The starting design was a nanobody that sat against an anti-sigma-B factor antagonist from Cyanophyceae, using both its framework and its CDR loops.

Target sequence: MSALKIFNPTGWLGGQEANPPLLQETTAAINQGAKAILIDFTHVTFVDSMGVGILVRILKRAEKDGCHLYLCAMNSSARMIMDMIGVDQVFDIHPDRESVDRAVAERFS

Starting nanobody: QVQLVESGGGLVQAGGSLRLSCAASGSDFSKNPFGWYRQAPGKQRELVAAIKSKGKAAYADSVKGRFTLSRDNAKNTVYLQMNSLKPEDTAVYYCNVGLSGRYWGQGTQVTVSS

Co-folded model of the target and the binder:
């Protein structure tokens, strides 16, 4: 299933990074024909509003090429920030990796 | 330039109450979301309560029903009423405008003794 590409960022998503590695890596996968992207937040410790902005940029890029973006394992703080910014409803957010695997199997079966 | 000043922290017995205040200056306070975060020793900073510029407050599950966030746009101030305090609420509390990692106040210490 080379159509799903999985990313496991760590630490702080956002801050003042001029050229975010996550955006670069996901864009490369989309350019190479990925049909779905999963960003697994298990090891993400902090998300700020700039980090949400990175996620929105990834979403827009994925949508342009028909690539579906999944997020999973976001902690409560990240979920609250998504809600407060007003973008929680545009992302396909799952509780864990197993939930995404089921959704991918259903979508691409 | 945004400046944030937290106050109202202190030492309190378990079951007690405290009211935190955050005065903001410089930016358009009424148009920004606002949040209270806390950081306990050895732990990561976590969002405990947030409020939209126009909307209801949201709370972390660990404080829901015990904490109440309100804003006074005329005074450019937000308040966090903390009731039924527990030792696990001990932390430095920070207010934040825009839910950004860039603009923090100095924090105010809350210590809840058992």
């Amino acid at each position: 299933m080379s159509a799903l590409k999985i990313f496991n960022p760590t630490g702080w998503l956002g801050g003042q990074e001029a050229n975010p590695p996550l955006l670069q890596e996901t864009t490369a996968a989309i350019n190479q024909g990925a049909k779905a992207i999963l960003i697994d937040f298990t090891h993400v410790t902090f998300v700020d509003s700039m980090g949400v902005g990175i996620l929105v940029r990834i979403l827009k890029r994925a949508e342009k090429d028909g690539c579906h973006l999944y997020l999973c394992a976001m902690n409560s703080s990240a979920r609250m920030i998504m809600d407060m910014i007003g973008v929680d409803q545009v992302f396909d957010i799952h509780p864990d990796r197993e939930s995404v695997d089921r959704a991918v199997a259903e979508r691409f079966s | 330039q945004v400046q944030l000043v937290e106050s109202g922290g202190g030492l309190v017995q378990a079951g007690g109450s405290l009211r935190l205040s955050c005065a903001a200056s410089g930016s358009d306070f009424s148009k920004n979301p606002f949040g209270w975060y806390r950081q306990a020793p050895g732990k990561q900073r976590e969002l405990v309560a947030a409020i939209k510029s126009k909307g209801k407050a949201a709370y972390a599950d660990s404080v829901k029903g015990r904490f109440t966030l309100s804003r006074d746009n005329a005074k450019n101030t937000v308040y966090l009423q903390m009731n039924s305090l527990k030792p696990e609420d001990t932390a430095v509390y920070y207010c934040n405008v825009g839910l950004s990692g860039r603009y923090w106040g100095q924090g105010t210490q809350v210590t809840v003794s058992s």

Residues are numbered sequentially along each chain, not by an antibody scheme. In the binder's framework, Tyr37 and Trp104 lay against target Phe46, and Gln44 against Thr45, on a loop. Binder Leu47 covered the helical residues Ser77 and Met80, and its backbone hydrogen-bonded to Ser77. Ala50 and Lys52 of CDR2 and Leu99 of CDR3 gathered around target Met84.

All structures, and all gains, losses and neutral effects, were computed rather than measured. Each trial altered the best design so far, called the parent.

## Trial 1: Leu99 to threonine

Threonine was put in place of binder Leu99, which rested on target Met84 and shared a backbone-to-backbone hydrogen bond with Ser49. Computed against the parent, the outcome was strongly negative for binding. No reliable pose emerged, perhaps because a short, polar side chain could not cover the methionine.

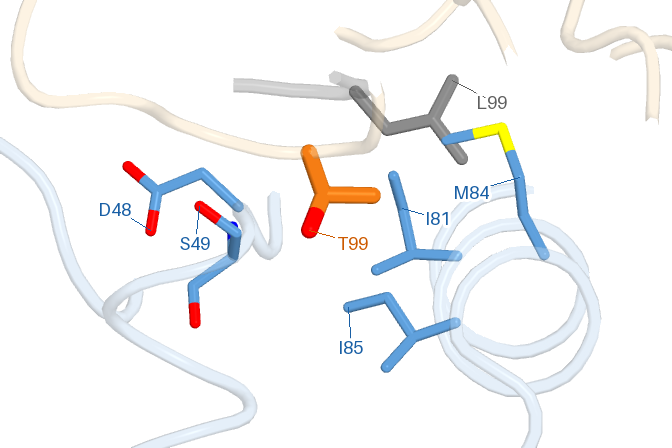
Threonine (orange) in place of Leu99 (gray), with target residues including Ser49, Ile81 and Met84 in blue. Each close-up shows one of several predicted models, with close polar atoms joined by dashes; some don't hold up in repeat predictions, and the text doesn't count them.

## Trial 2: Tyr59 to serine

Binder Tyr59, in CDR2, only grazed target Met80. When serine was introduced in its place, predicted binding was essentially unchanged, and the parent stayed. Serine grazed Met80 too, suggesting that the aromatic ring had contributed little.

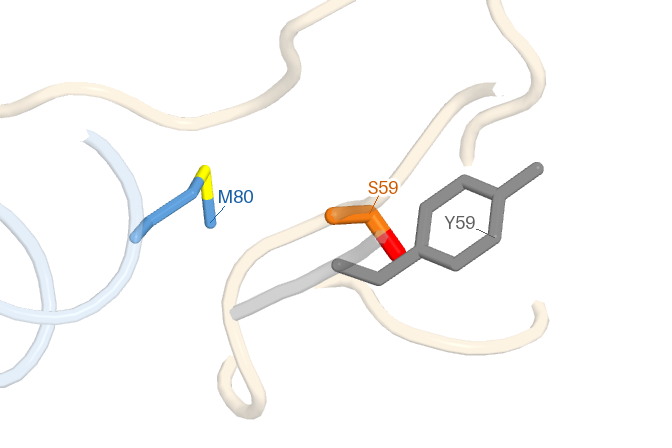
Serine in place of Tyr59, near target Met80.

## Trial 3: Leu99 to glycine

Glycine in place of binder Leu99 removed the side chain that lay on target Met84. The replacement appeared highly detrimental to predicted binding, and the complex could not be placed with confidence. Glycine can still make backbone hydrogen bonds, so the likely costs were lost nonpolar contact and a floppier loop.

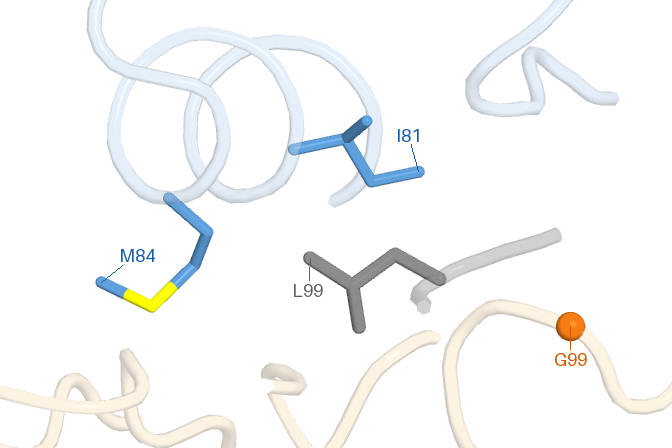
Glycine in place of Leu99, laid onto the earlier design's pose beside target Ile81 and Met84.

## Trial 4: Ser100 to aspartate

Aspartate went in place of binder Ser100, a CDR3 residue that brushed target Asp48 and Ser49. The variant was predicted to be a better binder and became the parent. The new carboxylate lay close to Asp48, a pairing of like charges that does not explain a gain. However, binder Arg102 now reached target Gly15, so the benefit may have come from how the loop settled.

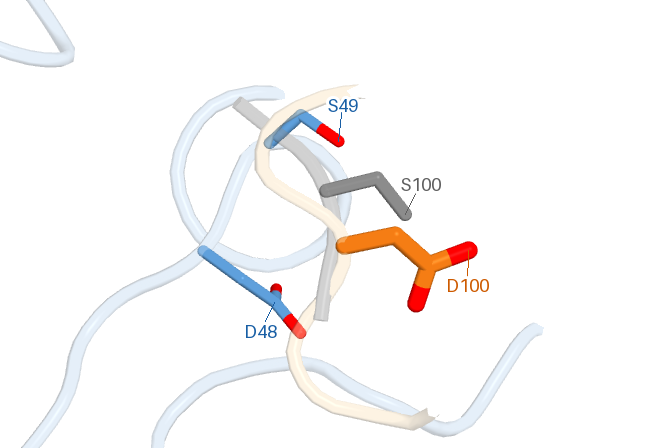
Aspartate in place of Ser100, beside target Asp48 and Ser49.

## Trial 5: Asp100 to asparagine

Asparagine in place of binder Asp100 removed the negative charge next to target Asp48. Relative to the parent, predicted binding deteriorated, and aspartate was kept. Asparagine only skimmed Asp48, Ser49 and Met50, while binder Arg102 lost its contact with Gly15. Since the side chains are similar in shape, the charge itself may have helped to arrange CDR3.

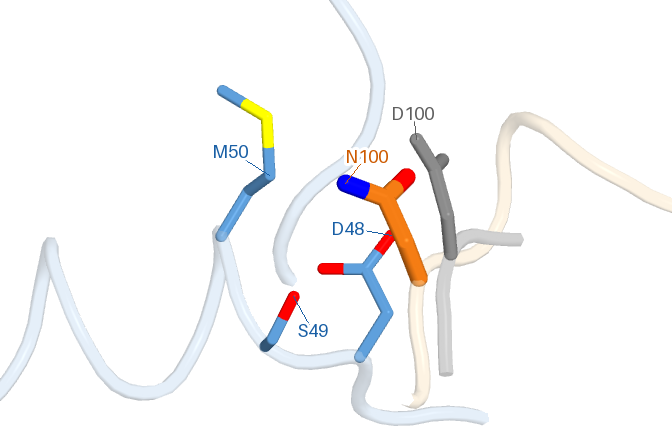
Asparagine in place of Asp100, near target Asp48, Ser49 and Met50.

## Trial 6: Tyr59 to methionine

This trial considered methionine in place of binder Tyr59, at the fringe of target Met80. The replacement tended to leave modelled binding alone and was not adopted. Methionine made the same glancing contact as tyrosine and serine, so the position seemed too peripheral for its chemistry to matter.

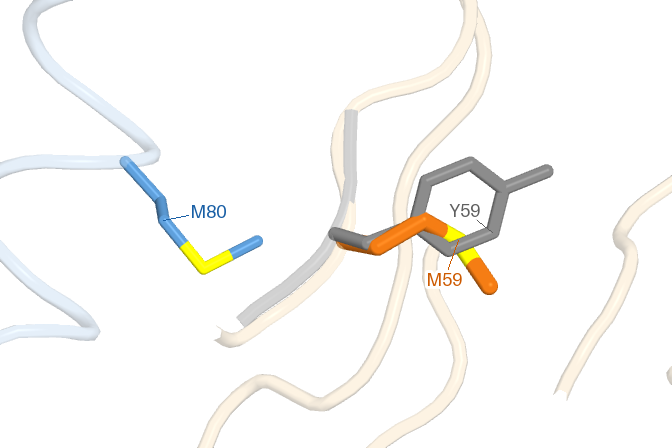
Methionine in place of Tyr59, near target Met80.

## Trial 7: Gly101 to asparagine

Asparagine was put in place of binder Gly101, whose backbone hydrogen-bonded to target Asp48 from CDR3. The computed outcome was strongly negative for binding. Asparagine pressed against Trp12, Gly15 and Asp48, but the hydrogen bond disappeared, as did the contact of binder Arg102 with Gly15. A side chain here probably displaced a backbone that glycine had allowed to approach closely.

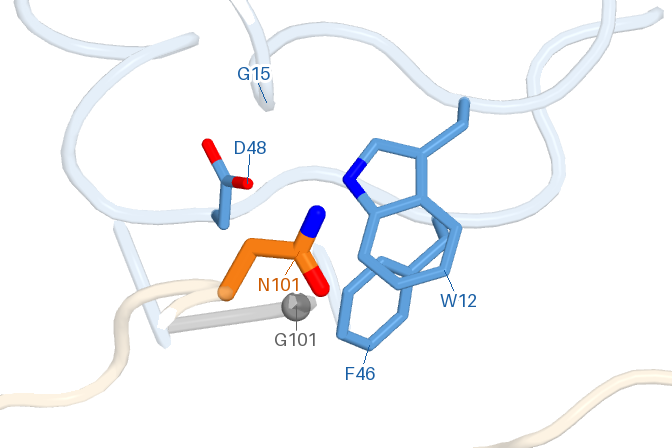
Asparagine in place of Gly101, among target Trp12, Gly15, Phe46 and Asp48.

## Trial 8: Ile51 to leucine

Binder Ile51, in CDR2, had only marginal contact with target Met84. When leucine took its place, predicted binding stayed about the same, and the parent was retained. Leucine was equally marginal, so moving the branch point evidently changed little that the target could sense.

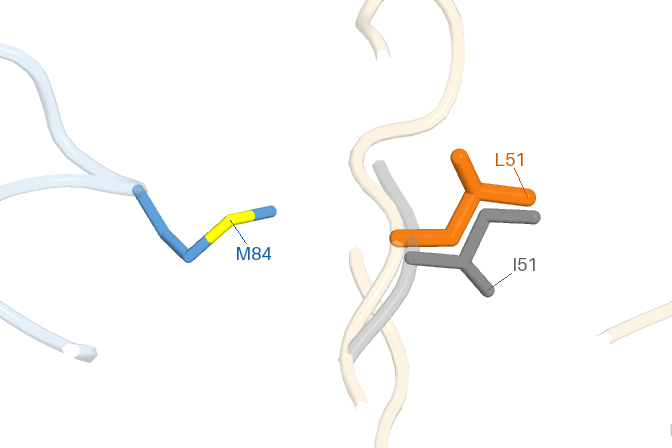
Leucine in place of Ile51, near target Met84.

## Trial 9: Lys52 to tyrosine

Tyrosine was tried in place of binder Lys52, which leaned on target Met84. It appeared very damaging to predicted binding and yielded no trustworthy pose. Lysine can lay its flexible carbon chain along a methionine while keeping its charge in water; a rigid ring may not have fitted that space.

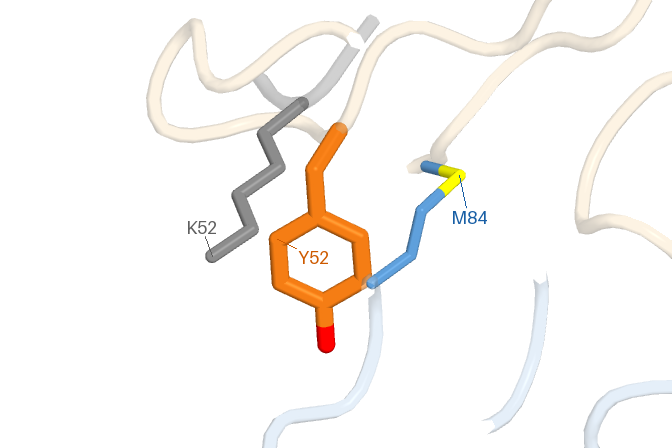
Tyrosine in place of Lys52, with target Met84.

## Trial 10: Gly101 to leucine

Leucine went in place of binder Gly101, the backbone partner of target Asp48. The model rated this variant a poorer binder than the parent. Leucine touched Trp12, Phe46 and Asp48 without keeping the hydrogen bond, and binder Arg45 took over from Tyr37 against Phe46. With polar and nonpolar side chains both unfavorable, glycine's smallness or backbone freedom seemed to be what counted.

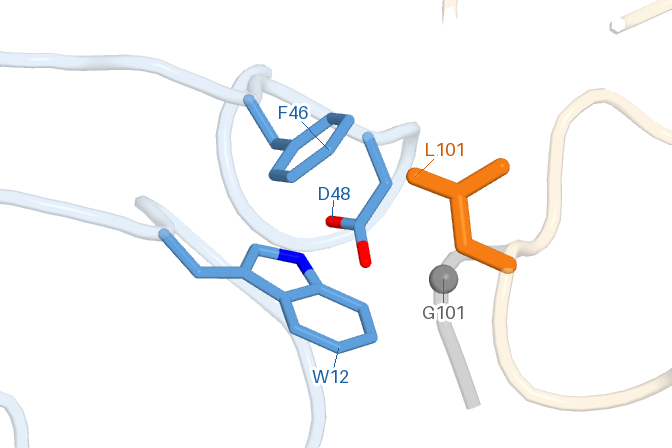
Leucine in place of Gly101, among target Trp12, Phe46 and Asp48.

## Trial 11: Arg102 to isoleucine

Isoleucine was put in place of binder Arg102, a CDR3 residue lying against target Trp12 and Gly15. Relative to the parent, predicted binding deteriorated sharply. No dependable pose remained to show why, though a purely nonpolar side chain may have suited this loop surface poorly.

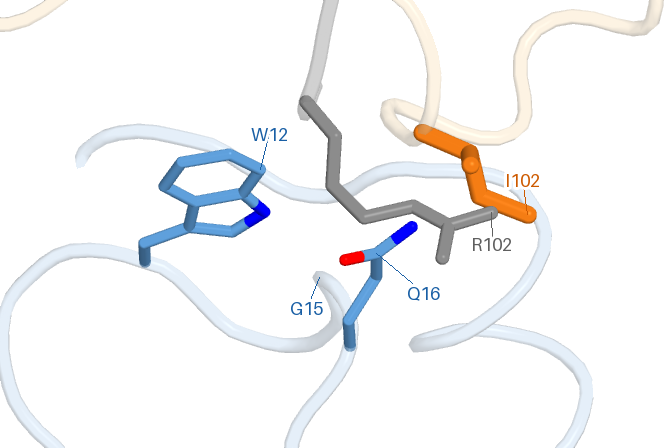
Isoleucine in place of Arg102, with target Trp12, Gly15 and Gln16.

## Trial 12: Leu99 to phenylalanine

This trial considered phenylalanine in place of binder Leu99, which in this parent held target Ser49 through backbone hydrogen bonding but had no firm contact with Met84. The replacement greatly improved modelled binding and was carried forward. Phenylalanine preserved the bonding to Ser49 and settled against Ile81 and Met84. Its broad ring probably covered this nonpolar helical patch more fully than leucine, threonine or glycine could.

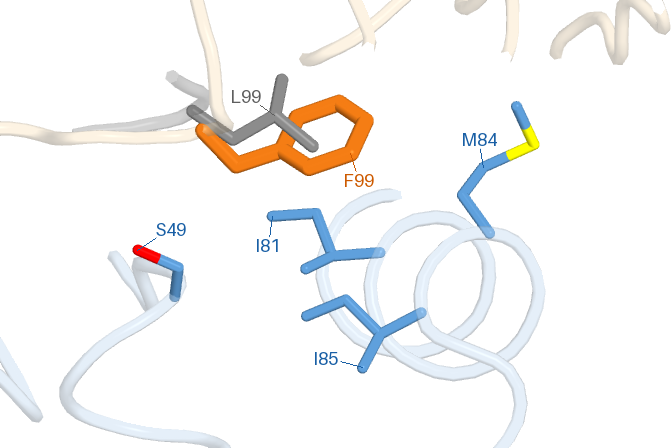
Phenylalanine in place of Leu99, with target Ser49, Ile81, Met84 and Ile85.

## Trial 13: Pro33 to methionine

Methionine was put in place of binder Pro33, a CDR1 residue with no persistent target contact. The computed outcome was positive for binding, and the variant became the parent. Methionine reached target Met84, plausibly because its long, pliable side chain spanned a gap that proline could not.

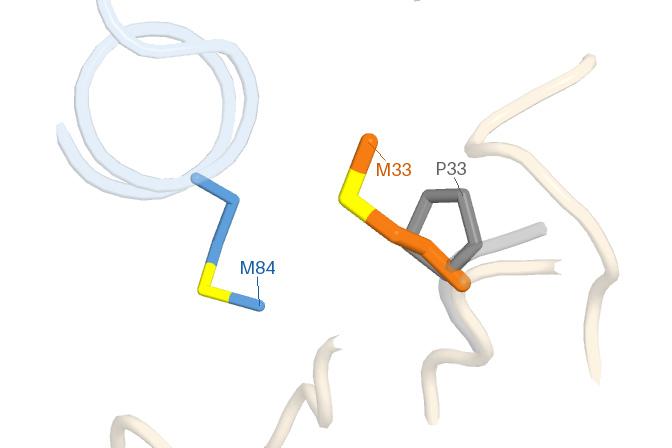
Methionine in place of Pro33, beside target Met84.

## Trial 14: Phe99 to leucine

Binder Phe99 lay on target Ile81 and Met84, with its backbone bonded to Ser49. When leucine was restored in its place, now alongside Met33, predicted binding weakened, so phenylalanine stayed. Leucine kept all the same partners. The difference therefore probably lay in how fully each side chain covered them.

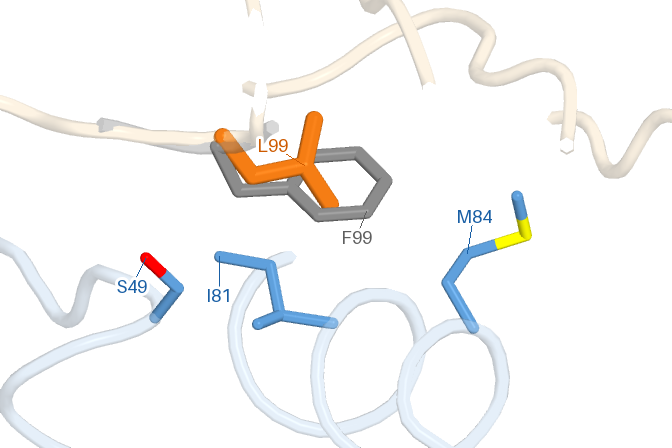
Leucine in place of Phe99, with target Ser49, Ile81 and Met84.

## Trial 15: Met33 to tryptophan

Tryptophan was tried in place of binder Met33, which touched target Met84. It appeared severely detrimental to predicted binding. Tryptophan still met Met84, but binder Arg102 lost Gly15 in another part of the interface. The bulky indole may have shifted the whole nanobody, where methionine could bend to fit.

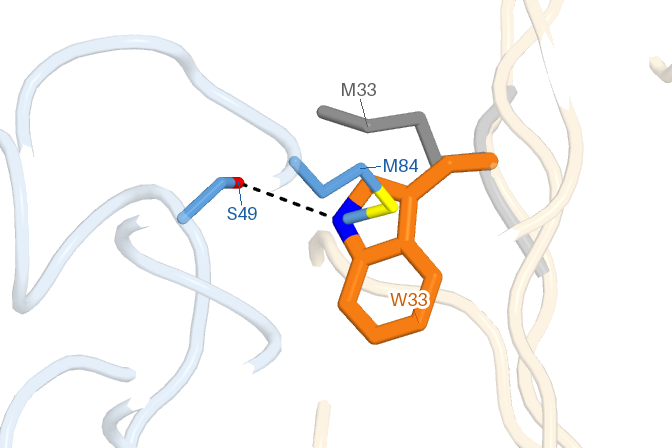
Tryptophan in place of Met33, with the old binder laid onto the new pose beside target Ser49 and Met84.

## Trial 16: Arg102 to threonine

Threonine went in place of binder Arg102, which by now lay against target Trp12, Gly15 and Gln16 and hydrogen-bonded to Gln16. The variant was predicted to bind on a par with the parent, and arginine was retained. Threonine kept those neighbors without the hydrogen bond, so neither that bond nor the charge seemed essential. Its polarity might explain the contrast with the similarly branched isoleucine, but the two were tried in different parents.

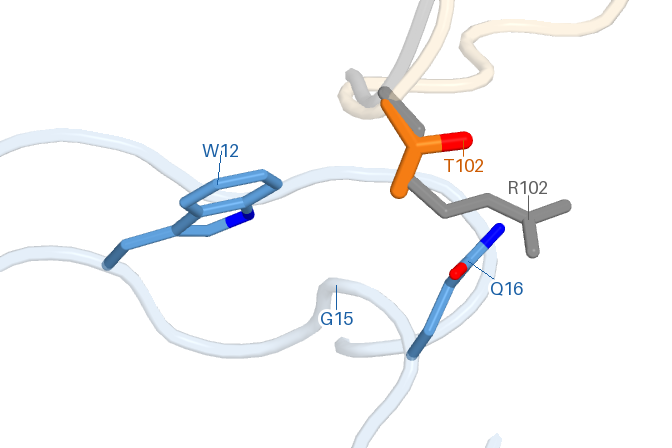
Threonine in place of Arg102, with target Trp12, Gly15 and Gln16.

## Trial 17: Ala50 to tyrosine

Tyrosine was put in place of binder Ala50, whose methyl group sat against target Met84. Relative to the parent, predicted binding fell steeply. Tyrosine touched Met80 as well as Met84, but binder Phe99 lost Ile81. The ring probably acted as a wedge, gaining contact at the expense of a more valuable one.

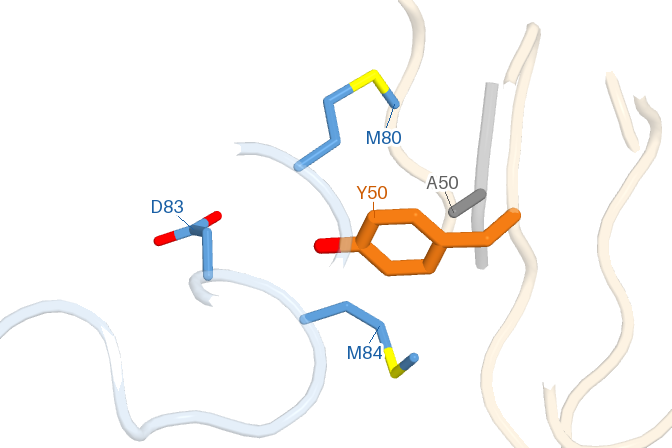
Tyrosine in place of Ala50, with target Met80, Asp83 and Met84.

## The final design and what the target wanted

The best design came from trial 13 and carried methionine in place of Pro33, phenylalanine in place of Leu99 and aspartate in place of Ser100. It had a confidently modelled interface and was predicted to bind far better than the start.

Final nanobody: QVQLVESGGGLVQAGGSLRLSCAASGSDFSKNMFGWYRQAPGKQRELVAAIKSKGKAAYADSVKGRFTLSRDNAKNTVYLQMNSLKPEDTAVYYCNVGFDGRYWGQGTQVTVSS

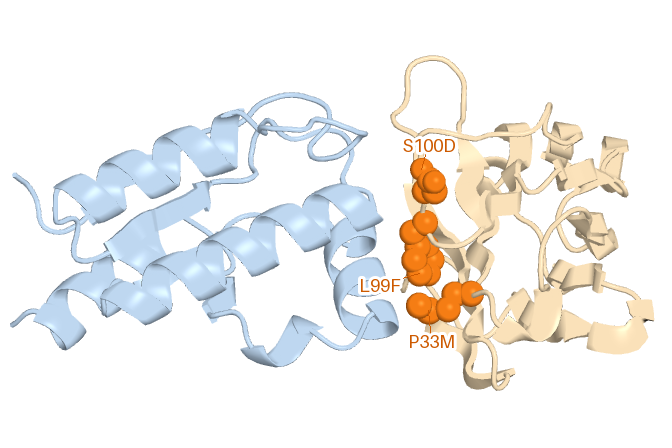
The whole final complex, with the target pale blue, the binder pale orange and the side chains that differ from the start as orange spheres.

The predictions favored close, uncrowded coverage of target Ile81 and Met84. On the binder, that meant an aromatic ring at position 99, a flexible nonpolar chain at 33, a small residue at 50 and lysine retained at 52. They disfavored large rings at 33, 50 and 52, and small side chains at 99.

Along target Asp48 and Ser49, the predictions favored backbone hydrogen bonding from CDR3, glycine at binder position 101 and aspartate at 100, despite the neighboring like charge. Against target Trp12, Gly15 and Gln16, arginine or threonine served at 102, whereas isoleucine did not in an earlier parent. Positions 51 and 59 were indifferent to the replacements tried. Framework residues Tyr37, Gln44, Leu47 and Trp104 supplied the contacts with target Thr45, Phe46, Ser77 and Met80, but were never varied, so their preferences remained untested.